Biochemist: The target is pseudoazurin, with this sequence: MLTRRNFMFSVAAMAGTGSALACPAPASVGNAHSVLMLNAACGDPDTPNVFEPAILRIKPGDSVTFVPTDAGHNSASKRGMIPNGADAWNGAMDTNLTVEFPIPGIYGHICLPHYEWGMVGLIVVGNDLSNLHSVKKVRHPGSARKVFRSLLKELEA

The starting minibinder is: MLSEEQKRKAARGFLRELKRAGIDPESVSLERAKKQLFYNSLAYSGIVAWDDEALEAFMAEISDDEAARIFREALLEEAAQ

In silico complex, binder last:
Amino acid sequence: MLTRRNFMFSVAAMAGTGSALACPAPASVGNAHSVLMLNAACGDPDTPNVFEPAILRIKPGDSVTFVPTDAGHNSASKRGMIPNGADAWNGAMDTNLTVEFPIPGIYGHICLPHYEWGMVGLIVVGNDLSNLHSVKKVRHPGSARKVFRSLLKELEA
Amino acid sequence: MLSEEQKRKAARGFLRELKRAGIDPESVSLERAKKQLFYNSLAYSGIVAWDDEALEAFMAEISDDEAARIFREALLEEAAQ
């Protein structure tokens, strides 16, 4: 009964594989993007508490909506992991939060309840990696350290 | 400083998380529970300006007895639902 409702967000892209998608897919429509906040990675229940996508690439001036697809999550910018002059954010628990990204660079964000469990993500604006060195110096507790390290290594690939 | 209400909401949220995950609350160290009070309270408050020093200050200020009381009150509130 993993049904047609779960596929509404992917109808344009993935309708052909239908029954393989058990969860909504993130969307990008023009300059508006979404990041899903999930209890488990889509298709991998052994990977709990994730943002999908974990790395999102957008243009300067685009917006991102952090969607509480599952309960118990938020998105907050991580201090020291956003470009100079960019506005920090902390979305209230279980709230759709839309943030605009006029300033290029790397933006690290976390789910506060699941930070030490590694629920973290990156938004890259304008393919601008100029703050990568500074972002890599920020310390993280628990599993967040290795997840951020892995995501940041992916940007260098 | 986080308010008593924010800390109680944070504790209730953490207890619901543990239940959803099938984790026995008594298996969680008090140190871990205290950190979760801080993180979850920030998520409920929307406070943007926090850092590692704020966490360390919170951990230094909150006693084991205070944390235990907050979680006991949160359990009672959950039971009254």

Structural biologist: All structures and effects on binding here are computed estimates, with no experimental test behind them.

Biochemist: What does p.Val48Pro do? This binder loop valine rests against the target's Ala88 and Trp89.

Structural biologist: Predicted binding is about the same, so the parent stays. Proline meets the same residues, which may explain the tie. The pose shifts, bringing binder Trp50 against target Lys78 and taking binder Asn40 off target Pro113.

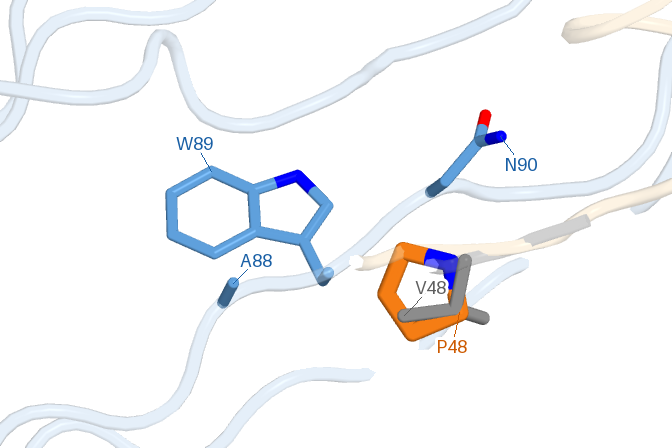
The p.Val48Pro change near target Ala88, Trp89 and Asn90, with the old side chain gray, the new one orange and target residues blue. Only one of the repeated predictions is pictured each time, with dashes for its possible hydrogen bonds; the text goes by what most predictions agree on, which may be fewer bonds.

Biochemist: And p.Ala49Pro, next door in the binder loop? The alanine only grazes target Arg79.

Structural biologist: This variant is predicted to bind better and becomes the parent. The pose shifts and binder Asn40 leaves target Pro113, while the proline makes no lasting target contact. Contacts don't explain the gain, but proline restricts the backbone and may steady the loop.

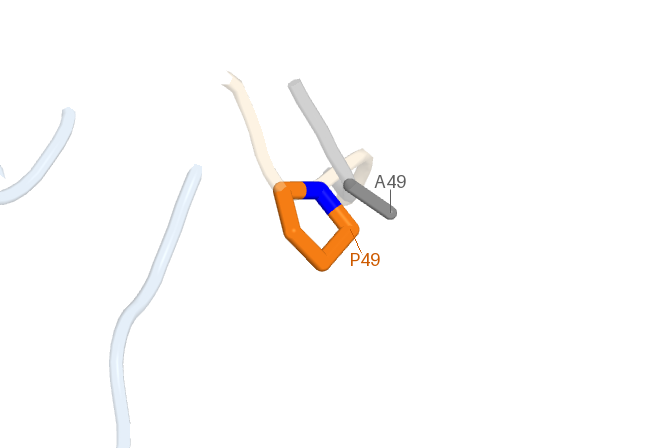
The p.Ala49Pro change, with no target residue near enough to draw.

Biochemist: Take p.Arg20Ser with p.Ile47Glu. In the binder's first helix, Arg20 brushes target Asn39, Asn49 and His114, while loop residue Ile47 skims target Asn90.

Structural biologist: The pair is predicted to bind about as well as the parent and isn't kept. Ser20 has no steady partner, and Glu47 makes a backbone hydrogen bond to Asn90. In the shifted pose, binder Trp50 hydrogen-bonds to the backbone of target Ser77, but binder Ala43 leaves target Leu112. Gains and losses may cancel.

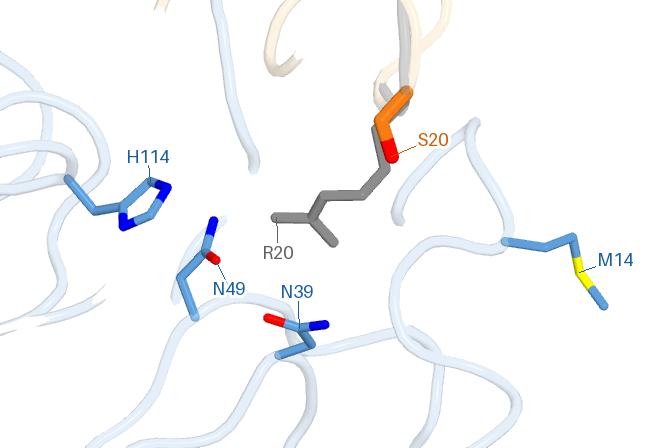
The p.Arg20Ser change with target Met14, Asn39, Asn49 and His114.

Biochemist: What about p.Val28Ala with p.Ile47Leu? Both sit in binder loops, in light contact with target Leu2 and Asn90 respectively.

Structural biologist: Together they are predicted to bind worse. Ala28 has no stable target contact, and Leu47 still only skims Asn90. The pose moves, and binder Arg32 stops lying against target Glu116. That could contribute, but neither change can be singled out.

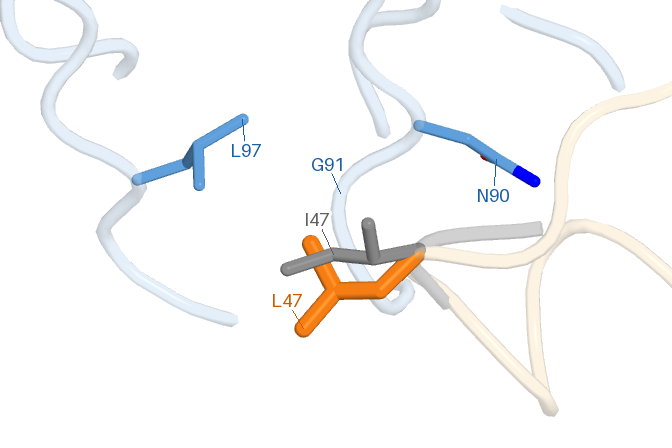
The p.Ile47Leu change with target Asn90, Gly91 and Leu97.

Biochemist: Binder Ala43, in the second helix, nestles against target Met93, Leu112 and Pro113 and shares a backbone hydrogen bond with Met93. How does p.Ala43Gly fare?

Structural biologist: It is predicted to bind far worse. The backbone bond survives, but the nonpolar packing disappears. As the pose shifts, binder Asn40 reaches Pro113 and binder Tyr39 loses its hydrogen bond to target Glu116. The methyl group probably fills a small hydrophobic recess, and glycine may also loosen the helix.

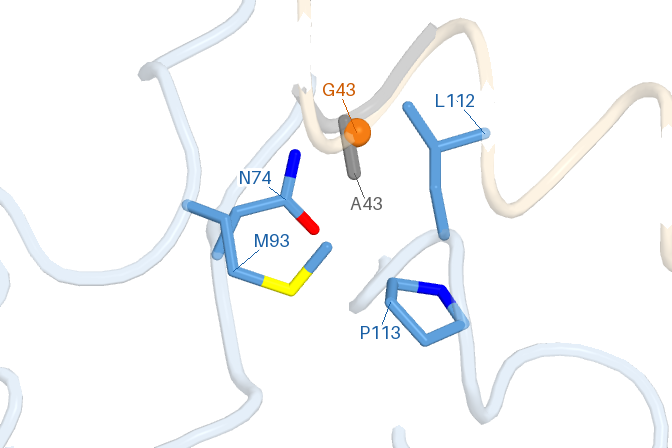
The p.Ala43Gly change with target Asn74, Met93, Leu112 and Pro113.

Biochemist: Consider p.Ser27Phe with p.Tyr44Asp. The binder's loop serine contacts target Phe7, and its second-helix tyrosine lies against target Met93.

Structural biologist: The prediction is for much worse binding, in a shifted pose. Phe27 finds no steady partner, and Asp44 hardly reaches Met93. Replacing an aromatic ring with a short, charged group beside methionine is a plausible cause, though the other change may share the blame.

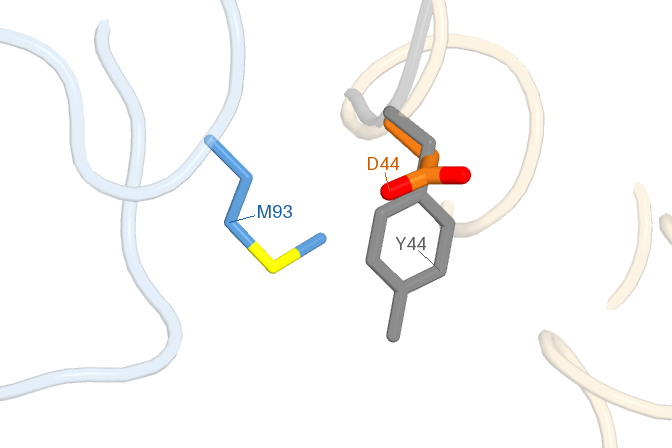
The p.Tyr44Asp change beside target Met93.

Biochemist: And p.Ala43Leu, at the binder alanine that sits against target Met93, Leu112 and Pro113?

Structural biologist: Leucine is predicted to bind worse. It touches all three, plus target Asn74, but the pose shifts and the backbone bond to Met93 is lost, although binder Gln36 gains a hydrogen bond to the Leu112 backbone. Alongside glycine, this suggests a space sized for a methyl, with anything larger prying the backbones apart.

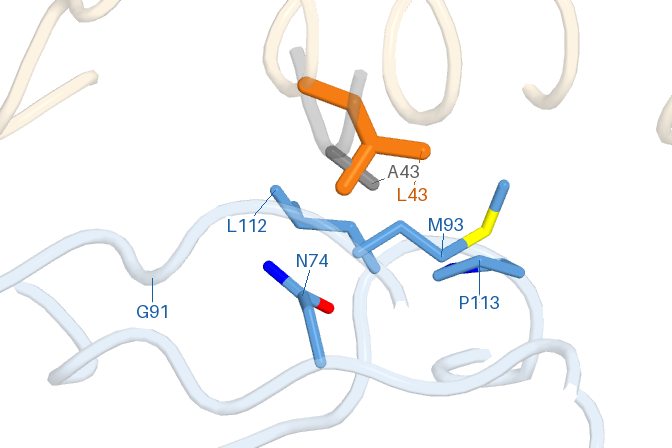
The p.Ala43Leu change with target Asn74, Gly91, Met93, Leu112 and Pro113.

Biochemist: What happens with p.Val48Ala? In the present parent, this binder loop valine just brushes target Asn90.

Structural biologist: Predicted binding hardly changes, and valine stays. Alanine settles against target Trp89 and Asn90. Since proline was also tolerated, the position seems undemanding among these small nonpolar residues.

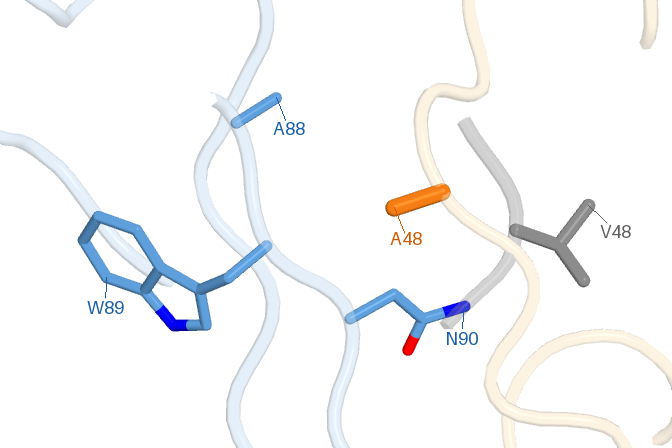
The p.Val48Ala change with target Ala88, Trp89 and Asn90.

Biochemist: Binder Arg32, in the second helix, lies along target Glu116 and forms a salt bridge with it. What does p.Arg32His do?

Structural biologist: The variant is predicted to bind worse. Histidine leans on target Trp117 instead, and binder Glu17 loses contact with that ring. Being shorter and mostly neutral, histidine probably cannot replace arginine's pairing with the glutamate.

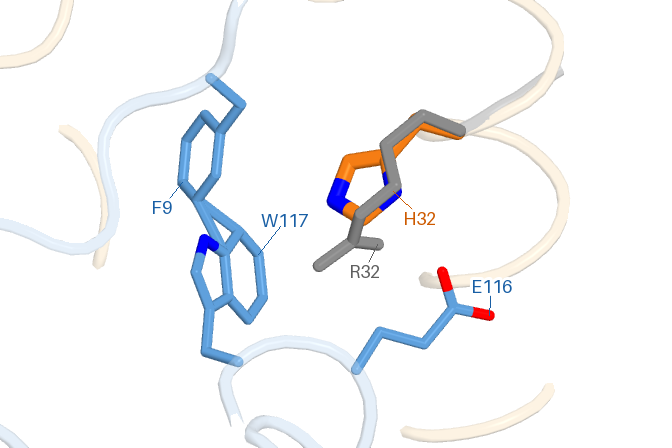
The p.Arg32His change with target Phe9, Glu116 and Trp117.

Biochemist: How about p.Asn40Trp with p.Ile47Asp? Binder Asn40, in the second helix, lightly touches target Met93 and Pro113, and binder Ile47 grazes target Asn90.

Structural biologist: This variant is predicted to bind better, and both changes enter the parent. Trp40 lies against Met93 and Pro113, while Asp47 remains marginal. In the shifted pose, binder Arg32 and Gln36 meet target Trp117 as binder Glu17 leaves it. Arg32 no longer lies along target Glu116, and binder Lys35 loses its salt bridge there. A broad ring covering nonpolar surface is an attractive explanation, but the changes aren't separated.

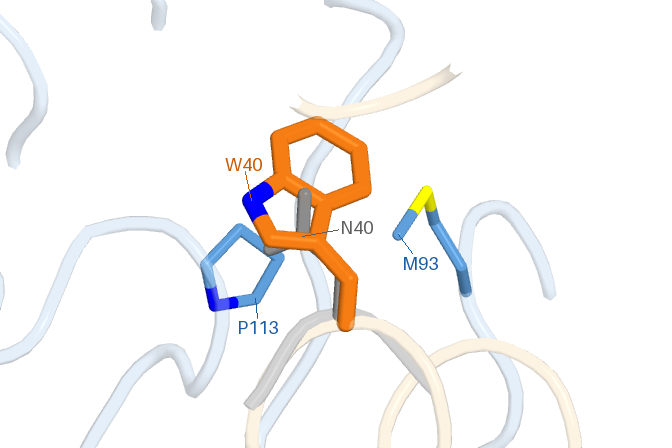
The p.Asn40Trp change with target Met93 and Pro113.

Biochemist: Does p.Asp47Arg matter? The binder's aspartate is only just in reach of target Asn90.

Structural biologist: Binding is predicted to stay much the same, so aspartate remains. Arginine is equally peripheral, and binder Ala43 loses its packing against target Met93. Indifference to charge reversal hints that Trp40 supplied the earlier gain, without proving it.

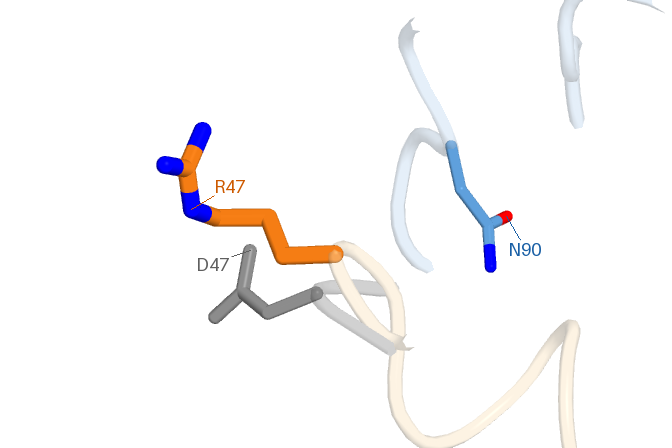
The p.Asp47Arg change beside target Asn90.

Biochemist: Take p.Leu42Arg with p.Ala43Asp, both in the binder's second helix. Leu42 makes a backbone hydrogen bond to target Asn90, and Ala43 has its backbone bond to target Met93 in the patch formed with Leu112 and Pro113.

Structural biologist: The pair is predicted to bind far worse. No reliable bound arrangement emerges, so I can't describe new contacts. Burying a carboxylate in that tight nonpolar space would be costly, which fits the other changes at 43, but the arginine may hurt too.

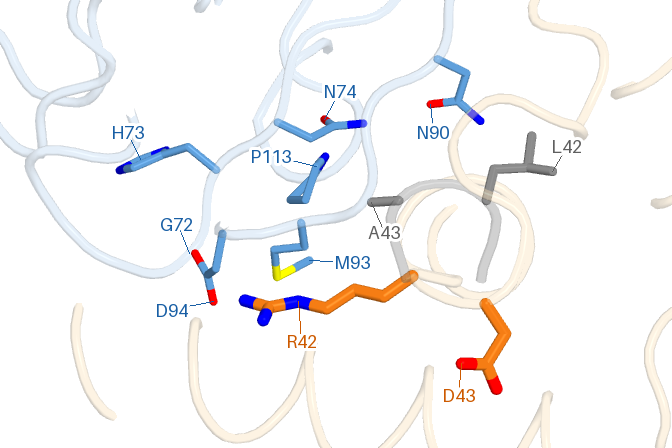
The p.Leu42Arg and p.Ala43Asp changes laid onto the parent's pose, with target Gly72, His73, Asn74, Asn90, Met93, Asp94 and Pro113.

Biochemist: In the binder's third helix, Asp52 forms a salt bridge with target Lys78. What comes of p.Asp52Ser?

Structural biologist: Worse binding is predicted. Serine holds no steady target contact, and although binder Lys35 regains its bridge to target Glu116, that apparently doesn't compensate. Lys78 seems to favor an acidic partner.

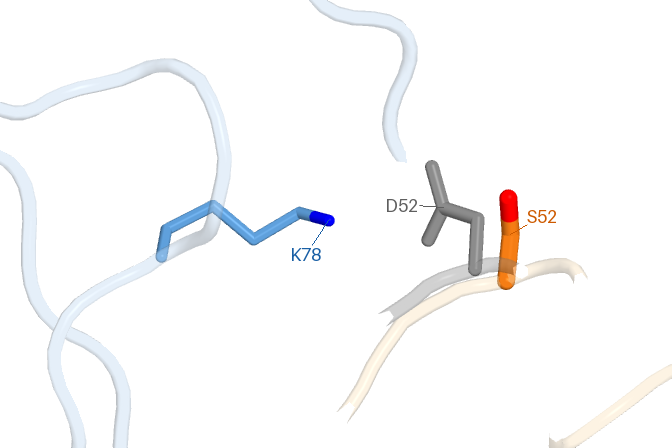
The p.Asp52Ser change beside target Lys78.

Biochemist: And p.Glu17Asn? This glutamate, in the binder's first helix, both rests against target His114 and hydrogen-bonds to it.

Structural biologist: Asparagine is predicted to bind worse. It keeps a hydrogen bond to His114 but loses the packing. Glutamate's extra length, and perhaps its charge, seems to offer more than the bond alone.

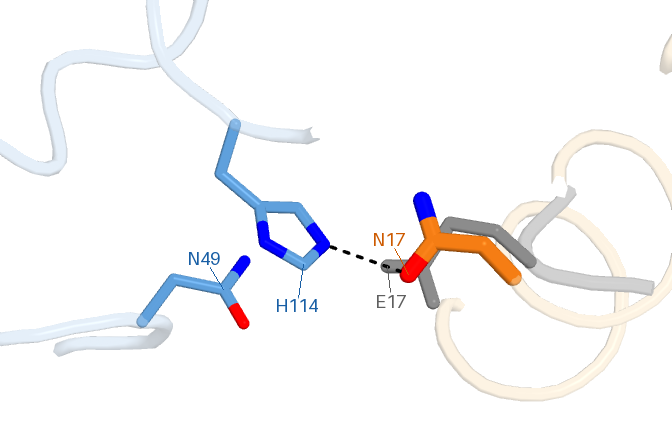
The p.Glu17Asn change with target Asn49 and His114.

Biochemist: What about p.Arg32Asn with p.Lys35Glu, in the second helix? Binder Arg32 pairs with target Glu116 and touches target Trp117, while binder Lys35 now only brushes Glu116.

Structural biologist: Together they are predicted to bind worse. Asn32 offers Glu116 a hydrogen bond in place of the salt bridge and leaves Trp117, while Glu35 puts a negative charge near Glu116. Either could hurt, and like the histidine variant, this suggests a preference for positive charge here.

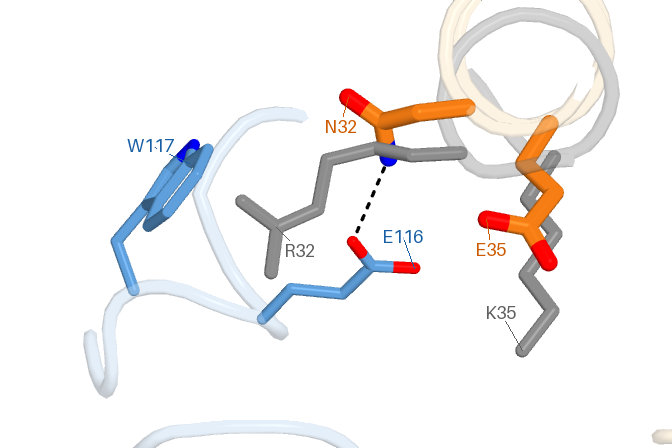
The p.Arg32Asn and p.Lys35Glu changes with target Glu116 and Trp117.

Biochemist: Binder Gly46, in the loop, skims target Asn90, Gly91 and Ala92. How does p.Gly46Ala turn out?

Structural biologist: It is predicted to bind worse, even though the new methyl rests against Ala92. The contacts don't account for that. The loop may need a backbone conformation that glycine adopts more easily.

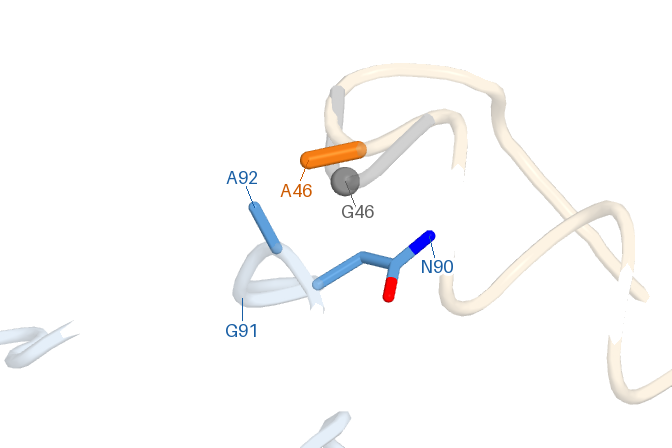
The p.Gly46Ala change with target Asn90, Gly91 and Ala92.

Biochemist: What does p.Trp50Phe do? This binder loop tryptophan sits against target Lys78, Ile110 and Leu112.

Structural biologist: Phenylalanine is predicted to bind better and is carried forward. It keeps the same partners. Binder Lys35 regains its salt bridge to target Glu116, binder Tyr39 hydrogen-bonds to that glutamate, and binder Leu42 meets Leu112, though binder Asp51 loses packing against target Arg79. The smaller ring may let the neighboring helix seat more comfortably.

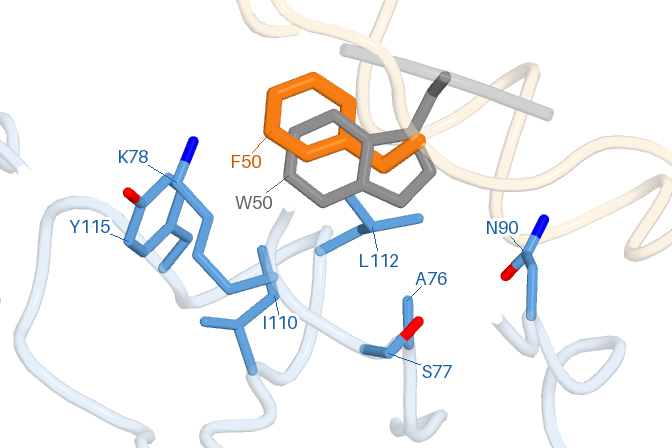
The p.Trp50Phe change with target Ala76, Ser77, Lys78, Asn90, Ile110, Leu112 and Tyr115.

Biochemist: Which design comes out best overall?

Structural biologist: That one, combining p.Asn40Trp, p.Ile47Asp, p.Ala49Pro and p.Trp50Phe. It has a confidently modeled interface and is predicted to bind far better than the start. Its sequence is: MLSEEQKRKAARGFLRELKRAGIDPESVSLERAKKQLFYWSLAYSGDVPFDDEALEAFMAEISDDEAARIFREALLEEAAQ

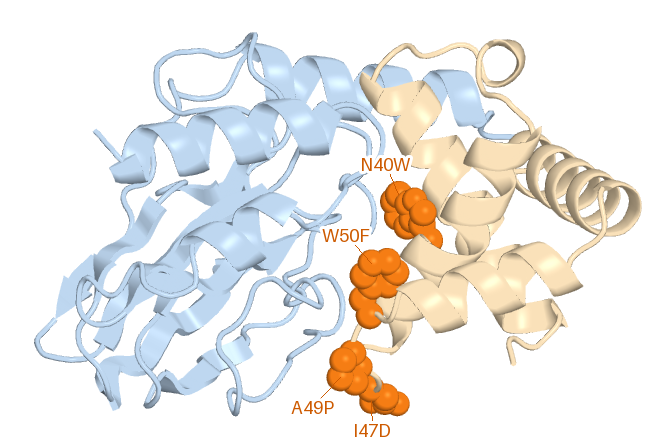
The final complex, with the target pale blue, the binder pale orange and side chains that differ from the start as orange spheres.

Biochemist: So what does this target want from a binder?

Structural biologist: The predictions favor closely fitted nonpolar cover for the target's Met93, Ile110, Leu112 and Pro113. On the binder, that means alanine at 43, small enough to preserve the backbone bond to Met93, and phenylalanine over tryptophan at 50. Aromatic rings at 40 and 44 also appear favored, though each was only changed in a pair. Binder Phe14, Tyr39 and Leu42 add contacts whose individual worth is untested.

Around that core, the predictions favor complementary polar partners: binder Arg32, and probably Lys35, for target Glu116, binder Asp52 for target Lys78, and binder Glu17 for target His114. The binder loop does best with Gly46 and Pro49, while 47 and 48 seem more forgiving. They argue against shrinking or enlarging residue 43, putting charge into the nonpolar patch, placing an acid beside Glu116, or trading the charged partners for shorter, neutral side chains.